Side-chain requirements for a nanobody against an Aneurinibacillus Toprim domain-containing protein

The site on this Toprim domain-containing protein from Aneurinibacillus posed a problem of mixed chemistry. Aromatic and aliphatic side chains lay among lysines, arginines and a glutamate, so a binder had to cover nonpolar surface while leaving charged groups either solvated or paired. All structures and binding effects described here were computed, and none was measured.

The target sequence was: MIVNKVIIVEGKTDKKRLEKIIAEPVEIICTHGTLSSKKLEDIYHQAGDADIYIFVDEDSSGRKLRSQLRNEFPNAYHLYTRRSYTEIARTPYEYLAKILWDAHIEINKTVIL

The starting nanobody was: QVQLQESGGGLVQAGGSLRLSCAASGRFFSNYIVAWFRQTPGKEREFVAAIFWSDGSTLYADSVKGRLTISRGNAKNTVSLQMNVLKPDDTAVYYCAASEISDEPTPGYWGQGTQVTVSS

In silico complex, binder last:
Amino acid sequence: MIVNKVIIVEGKTDKKRLEKIIAEPVEIICTHGTLSSKKLEDIYHQAGDADIYIFVDEDSSGRKLRSQLRNEFPNAYHLYTRRSYTEIARTPYEYLAKILWDAHIEINKTVIL
Amino acid sequence: QVQLQESGGGLVQAGGSLRLSCAASGRFFSNYIVAWFRQTPGKEREFVAAIFWSDGSTLYADSVKGRLTISRGNAKNTVSLQMNVLKPDDTAVYYCAASEISDEPTPGYWGQGTQVTVSS
Repeated sequence: MIVNKVIIVEGKTDKKRLEKIIAEPVEIICTHGTLSSKKLEDIYHQAGDADIYIFVDEDSSGRKLRSQLRNEFPNAYHLYTRRSYTEIARTPYEYLAKILWDAHIEINKTVIL
Repeated sequence: QVQLQESGGGLVQAGGSLRLSCAASGRFFSNYIVAWFRQTPGKEREFVAAIFWSDGSTLYADSVKGRLTISRGNAKNTVSLQMNVLKPDDTAVYYCAASEISDEPTPGYWGQGTQVTVSS
């Protein structure tokens, strides 16, 4: 499978929710908390030439993680959940689909109704 | 408790236009999504377009993007589907549907459908 897009999320729950929506090959990488130099190196090599999308929660830990990832991957695209939901895990699938659609990621339209 | 009624269907020649309307008997609250689907005999129902009631943002199937436009209608609690440059492949029964967006499953509300026929 050839992968031209990589999405970086915080945890496995986030990954599972996005996998139900995405309808094209995308590698989803979980950070599982603090970013080590080794983890960053692994992300860099795993992503290769793929477009990188940073999609983390809008709480304090997520904002810190996003800041670290922005510094390490300055050309990455940034996805944000709605302020009212804060977390990907609490965001309805329809809104996650809209976020991904607006970022030109193919979505499974069956999550709409 | 929302009941939906579609109108505006009919026969049109290829390249023509139609405007479908969907009227709700109840109120669309801010957390609703309203959508159009279409179905041809022997095929599964196909997503066409959706509008988020909260901010008016929209989604479209690739096959209709640029030709069909979903919007809030002129009348209260209505949704429109403006259909331009119609093709024979657009022939279908068009259904209006609505549902409350939440983190819990909610049933959708569906209209009875309106026939659109595009002749070549």

Residues were numbered sequentially along each chain, without an antibody numbering scheme. In the starting model, nanobody residues I33, F37, F47 and S99 gathered around target K109, I112 and L113. From CDR2, F52 and L59 covered parts of the target helix bearing E94, Y95, K98 and W101, while S54 hydrogen-bonded to target R82. From CDR3, I101 met target P92, E94 and Y95.

In the I33L variant, predicted binding was weaker than in the starting design. I33 in CDR1 had rested against target I112, and with leucine the nanobody could not be placed reliably. Since these side chains differ in branching but not in size, shape may have mattered here.

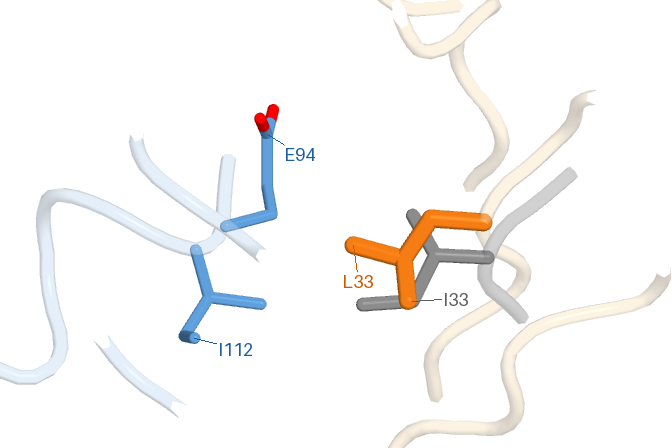
I33L is shown beside target E94 and I112, with the old side chain in gray, the new one in orange and target residues in blue. Here and below, any dashes link polar atoms that lie close in one sampled model; the description keeps to bonds found in a majority of the models.

With F52I, S57G and G108A swapped in, the nanobody ended up a weaker predicted binder than the starting design. Its F52 ring had lain across target E94, Y95 and K98, whereas S57 and G108 only grazed target K98 and L113, respectively. No dependable binding geometry emerged. Loss of the ring was a plausible cause, although it was not isolated.

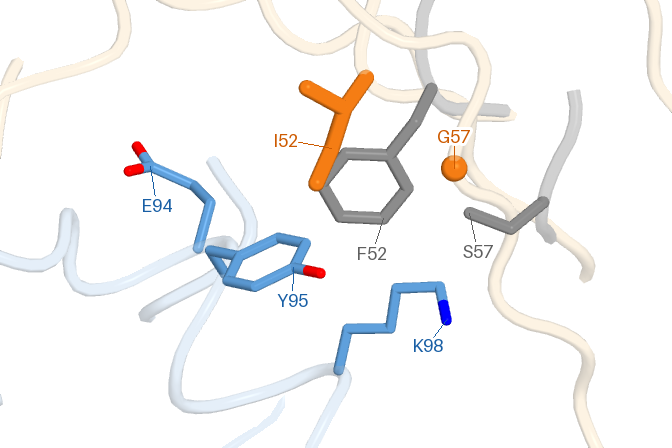
F52I and S57G are shown with target E94, Y95 and K98.

The computed verdict on L59R, A98S and S102W was greatly reduced binding. Nanobody L59 had contacted target K98, W101 and I112, while A98 and S102 in CDR3 had made only glancing contacts. The new arrangement was uncertain, but arginine may have been repelled by target K98, or tryptophan may have crowded target P92.

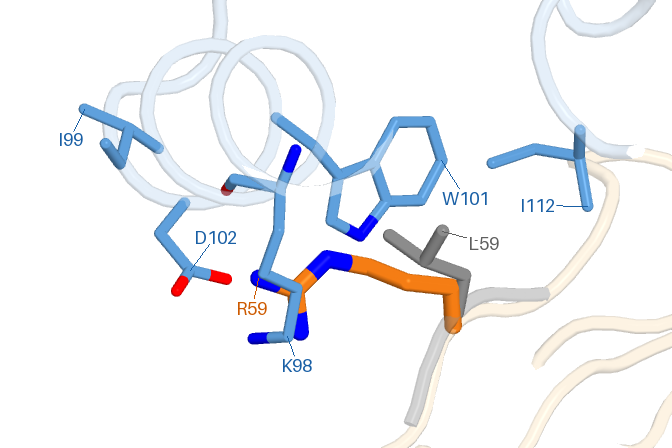
L59R is overlaid on the earlier design's pose, near target K98, W101 and I112.

In the A35L variant, modelled binding was far weaker than in the starting design, and no convincing complex formed. The methyl group of A35 in CDR1 had just reached target L113. A larger hydrophobic side chain can fill a gap, but this result suggested that there was too little room for leucine.

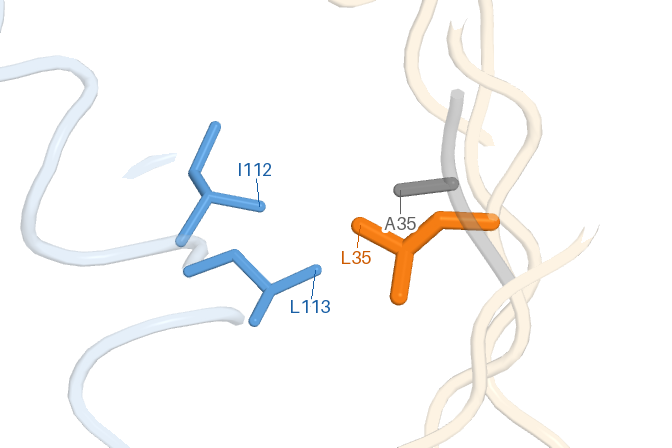
A35L is shown beside target I112 and L113.

Introducing F52L, S54R and E100K left a much weaker predicted binder, with no settled orientation. The substitutions removed the ring facing target E94, Y95 and K98 and replaced the hydrogen-bond partner of target R82 with a like charge. Either could have been costly. Nanobody E100 had no persistent contact that would explain an effect of its charge reversal.

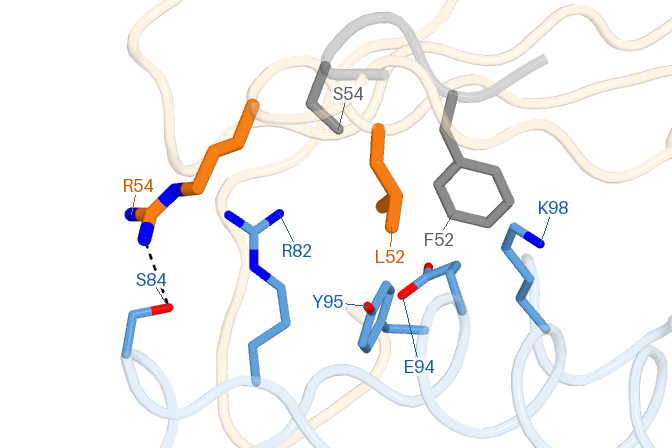
F52L and S54R are shown with target R82, E94, Y95 and K98.

For F52H, S99T and S102R, the prediction was sharply reduced binding. Histidine offered the target helix a smaller, more polar ring, threonine added a branch where S99 had met target L113, and arginine added bulk and charge near target P92. The complex was too uncertain to distinguish these effects, and the starting nanobody remained the best design so far.

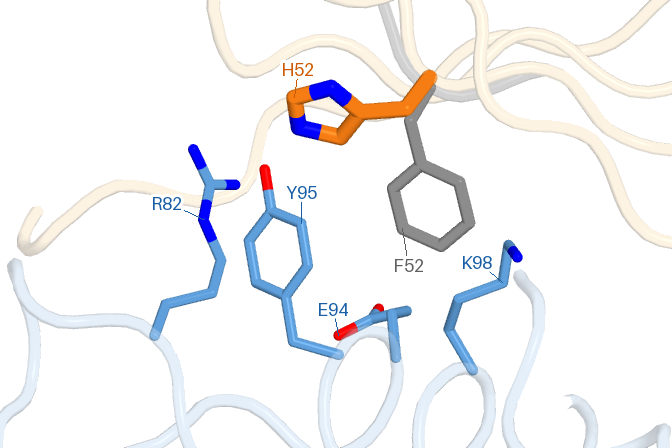
F52H is overlaid on the earlier design's pose, beside target R82, E94, Y95 and K98.

In the variant with S99K, I101V and P105L, predicted binding was far stronger than in the starting design. Whereas S99 had contacted only target L113, K99 extended along target I112 and L113, formed a salt bridge with E94 and hydrogen-bonded to the V111 backbone. Lysine appeared to suit this mixed surface because it carries a charged tip on a nonpolar stem. Nanobody V101 retained contact with target P92 and Y95 but not E94, and L105 reached target Y93 and V111, where proline had made no lasting contact.

Nearby, the backbone of nanobody S102 gained hydrogen bonds to target E94 and the Y93 backbone, and that of D103 gained one to target R17. CDR2 lost the bond from S54 to target R82 and the contact from L59 to target I112. No substitution could be credited alone, and all three were carried forward.

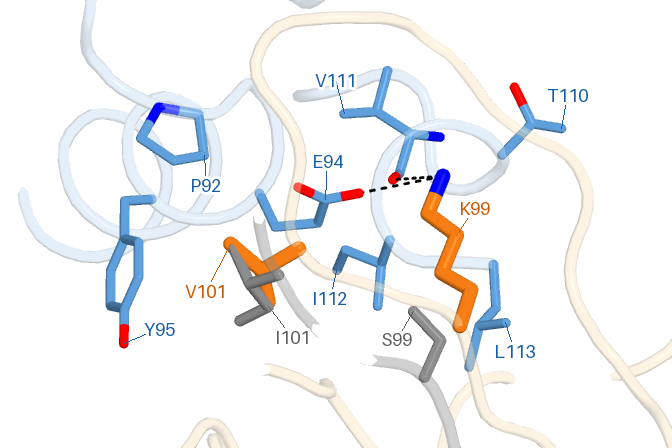
S99K and I101V are shown with target P92, E94, Y95 and V111 to L113.

With V101I, D103Y and L105P swapped in, the nanobody was expected to bind about as well as the best design so far. I101 regained target E94, but P105 gave up target Y93 and V111, S102 lost its backbone hydrogen bonds, and I33 lost contact with target E94. Y103 lay against target R90 and hydrogen-bonded to R17 and the A89 backbone. That two reversions were tolerated pointed to the retained K99 as important, although tyrosine may have offset their cost. The variant was not kept.

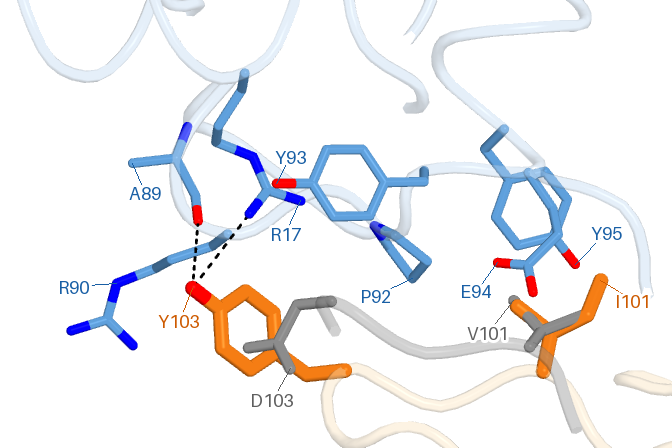
D103Y and V101I are shown with target R17, A89, R90, P92, E94 and Y95.

The computed verdict on A35L, F52W and L59D was greatly reduced binding, with no trustworthy placement. Nanobody A35 now sat against target L113, and leucine there had already been unfavorable alone. Tryptophan may also have been too large for the F52 site, while aspartate removed the nonpolar side chain that had covered target K98 and W101.

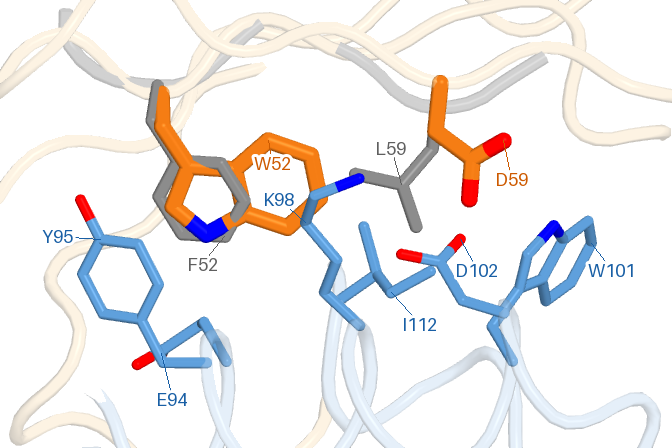
F52W and L59D are overlaid on the earlier design's pose, near target E94, Y95, K98 and W101.

In the F52S variant, modelled binding was far weaker than in the best design so far, and the interface was no longer well defined. This single substitution isolated position 52. Serine presumably could not replace the broad face that phenylalanine presented to target Y95 and the aliphatic portions of E94 and K98.

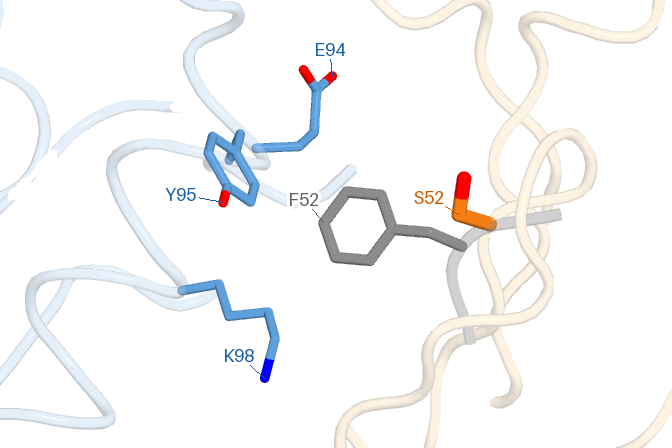
F52S is shown with target E94, Y95 and K98.

Introducing A97W, K99V and G108F produced a much weaker predicted binder that could not be positioned with confidence. Valine could reproduce neither the salt bridge from K99 to target E94 nor its hydrogen bond to target V111. The other substitutions put large rings in place of small residues near target L113, so crowding may have contributed.

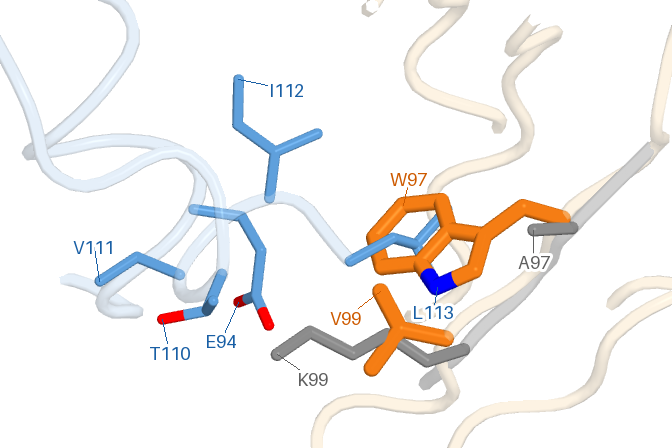
K99V and A97W are overlaid on the earlier design's pose, beside target E94 and T110 to L113.

For F52T, the prediction was greatly reduced binding, again without a reliable complex. Threonine has one more methyl group than serine, but it too probably fell short of spanning target E94, Y95 and K98 as phenylalanine had.

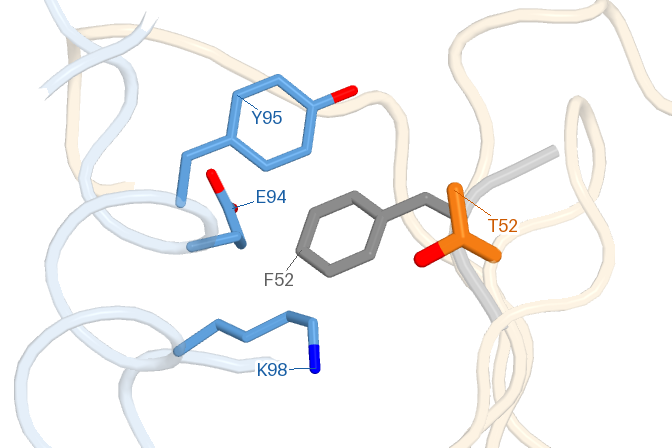
F52T is shown with target E94, Y95 and K98.

In the D103L variant, predicted binding was stronger than in the best design so far. The hydrogen bond to target R17 survived, since it came from the nanobody backbone, and leucine added contacts with target R90, T91 and P92. Despite the nearby arginines, aspartate had formed no salt bridge, so covering this loop was apparently worth more than a negative charge. D103L was carried forward.

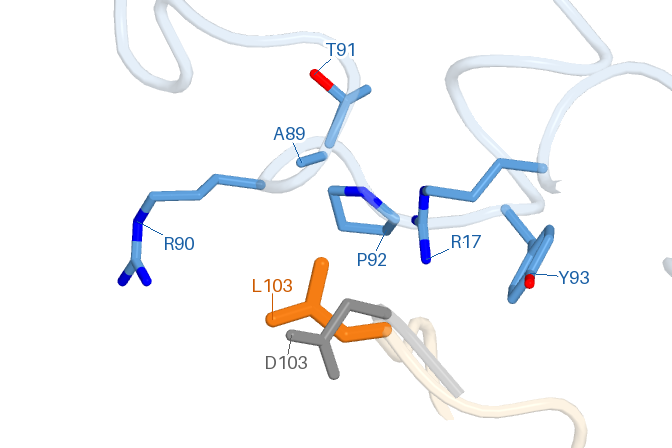
D103L is shown with target R17 and A89 to Y93.

With E100D, L103F and E104L swapped in, the nanobody ended up a far weaker predicted binder. F103 held neither target R17 nor the R90 to P92 loop, D100 lost a marginal contact with target E94, and L104 merely brushed the surface. Although V101 gained target E94, the hydrogen bonds from K99 to target V111 and from S102 to target Y93 disappeared. Together, the substitutions seemed to have unseated part of CDR3.

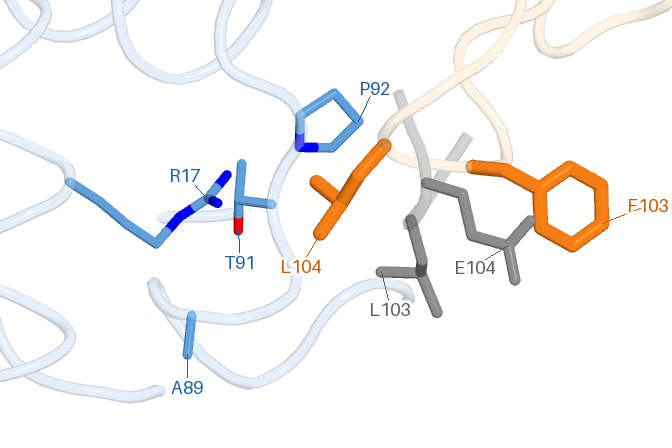
L103F and E104L are shown near target R17, A89, T91 and P92, with the earlier nanobody overlaid on the new pose.

The computed verdict on S54A, D55W and L103R was reduced binding. In the best design so far, S54 hydrogen-bonded to target Y95 and D55 formed a salt bridge with target R82. Both interactions were lost, and W55 leaned on target Y95 while V101 parted from it. R103 kept the backbone bond to target R17 but no longer covered T91 or P92, and it brought a positive charge close to target R90. Either loop could have accounted for the decline.

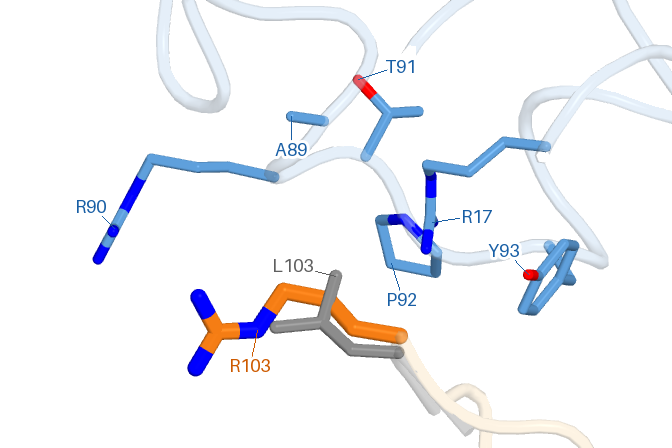
L103R is shown with target R17 and A89 to Y93.

In the variant with D55W, S57Q and L103H, modelled binding was far weaker than in the best design so far. W55 lay against target R82 without pairing its charge. Q57 reached target Y95 as well as K98, but S54 and V101 both lost their hold on that tyrosine. H103 kept the bond to target R17 and added one to the R90 backbone, yet left T91 and P92 uncovered. The new contacts apparently did not repay these losses.

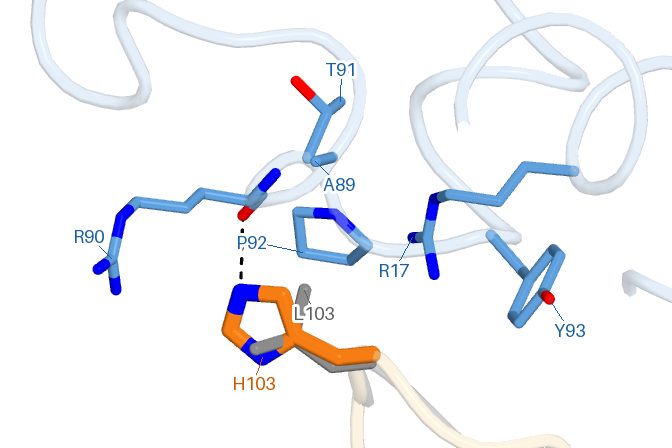
L103H is shown with target R17 and A89 to Y93.

The best design overall carried S99K, I101V, D103L and P105L. It was predicted to bind far more strongly than the starting nanobody, although its interface was modelled with only moderate confidence.

Its sequence was: QVQLQESGGGLVQAGGSLRLSCAASGRFFSNYIVAWFRQTPGKEREFVAAIFWSDGSTLYADSVKGRLTISRGNAKNTVSLQMNVLKPDDTAVYYCAAKEVSLELTPGYWGQGTQVTVSS

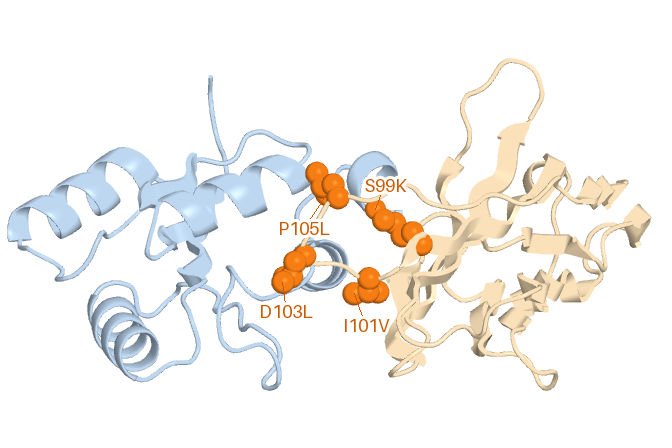
The final complex is shown with the target in pale blue, the nanobody in pale orange and the substituted side chains as orange spheres.

Taken together, the predictions favored phenylalanine at nanobody position 52, across target E94, Y95 and K98, and leucine at 103, over target R90 to P92. Single substitutions supported both choices. Combined substitutions pointed to lysine at 99, pairing with target E94, and more tentatively to serine at 54, aspartate at 55 and leucine at 59, facing target Y95, R82 and W101, respectively. Nanobody V101 and L105 supplied nonpolar contacts but were replaceable in the presence of Y103. The predictions disfavored leucine at 33 or 35 and small polar residues at 52. Less directly, they argued against added bulk near target L113, positive charges facing target R82, R90 or K98, and changes that pulled CDR3 away from the target loop.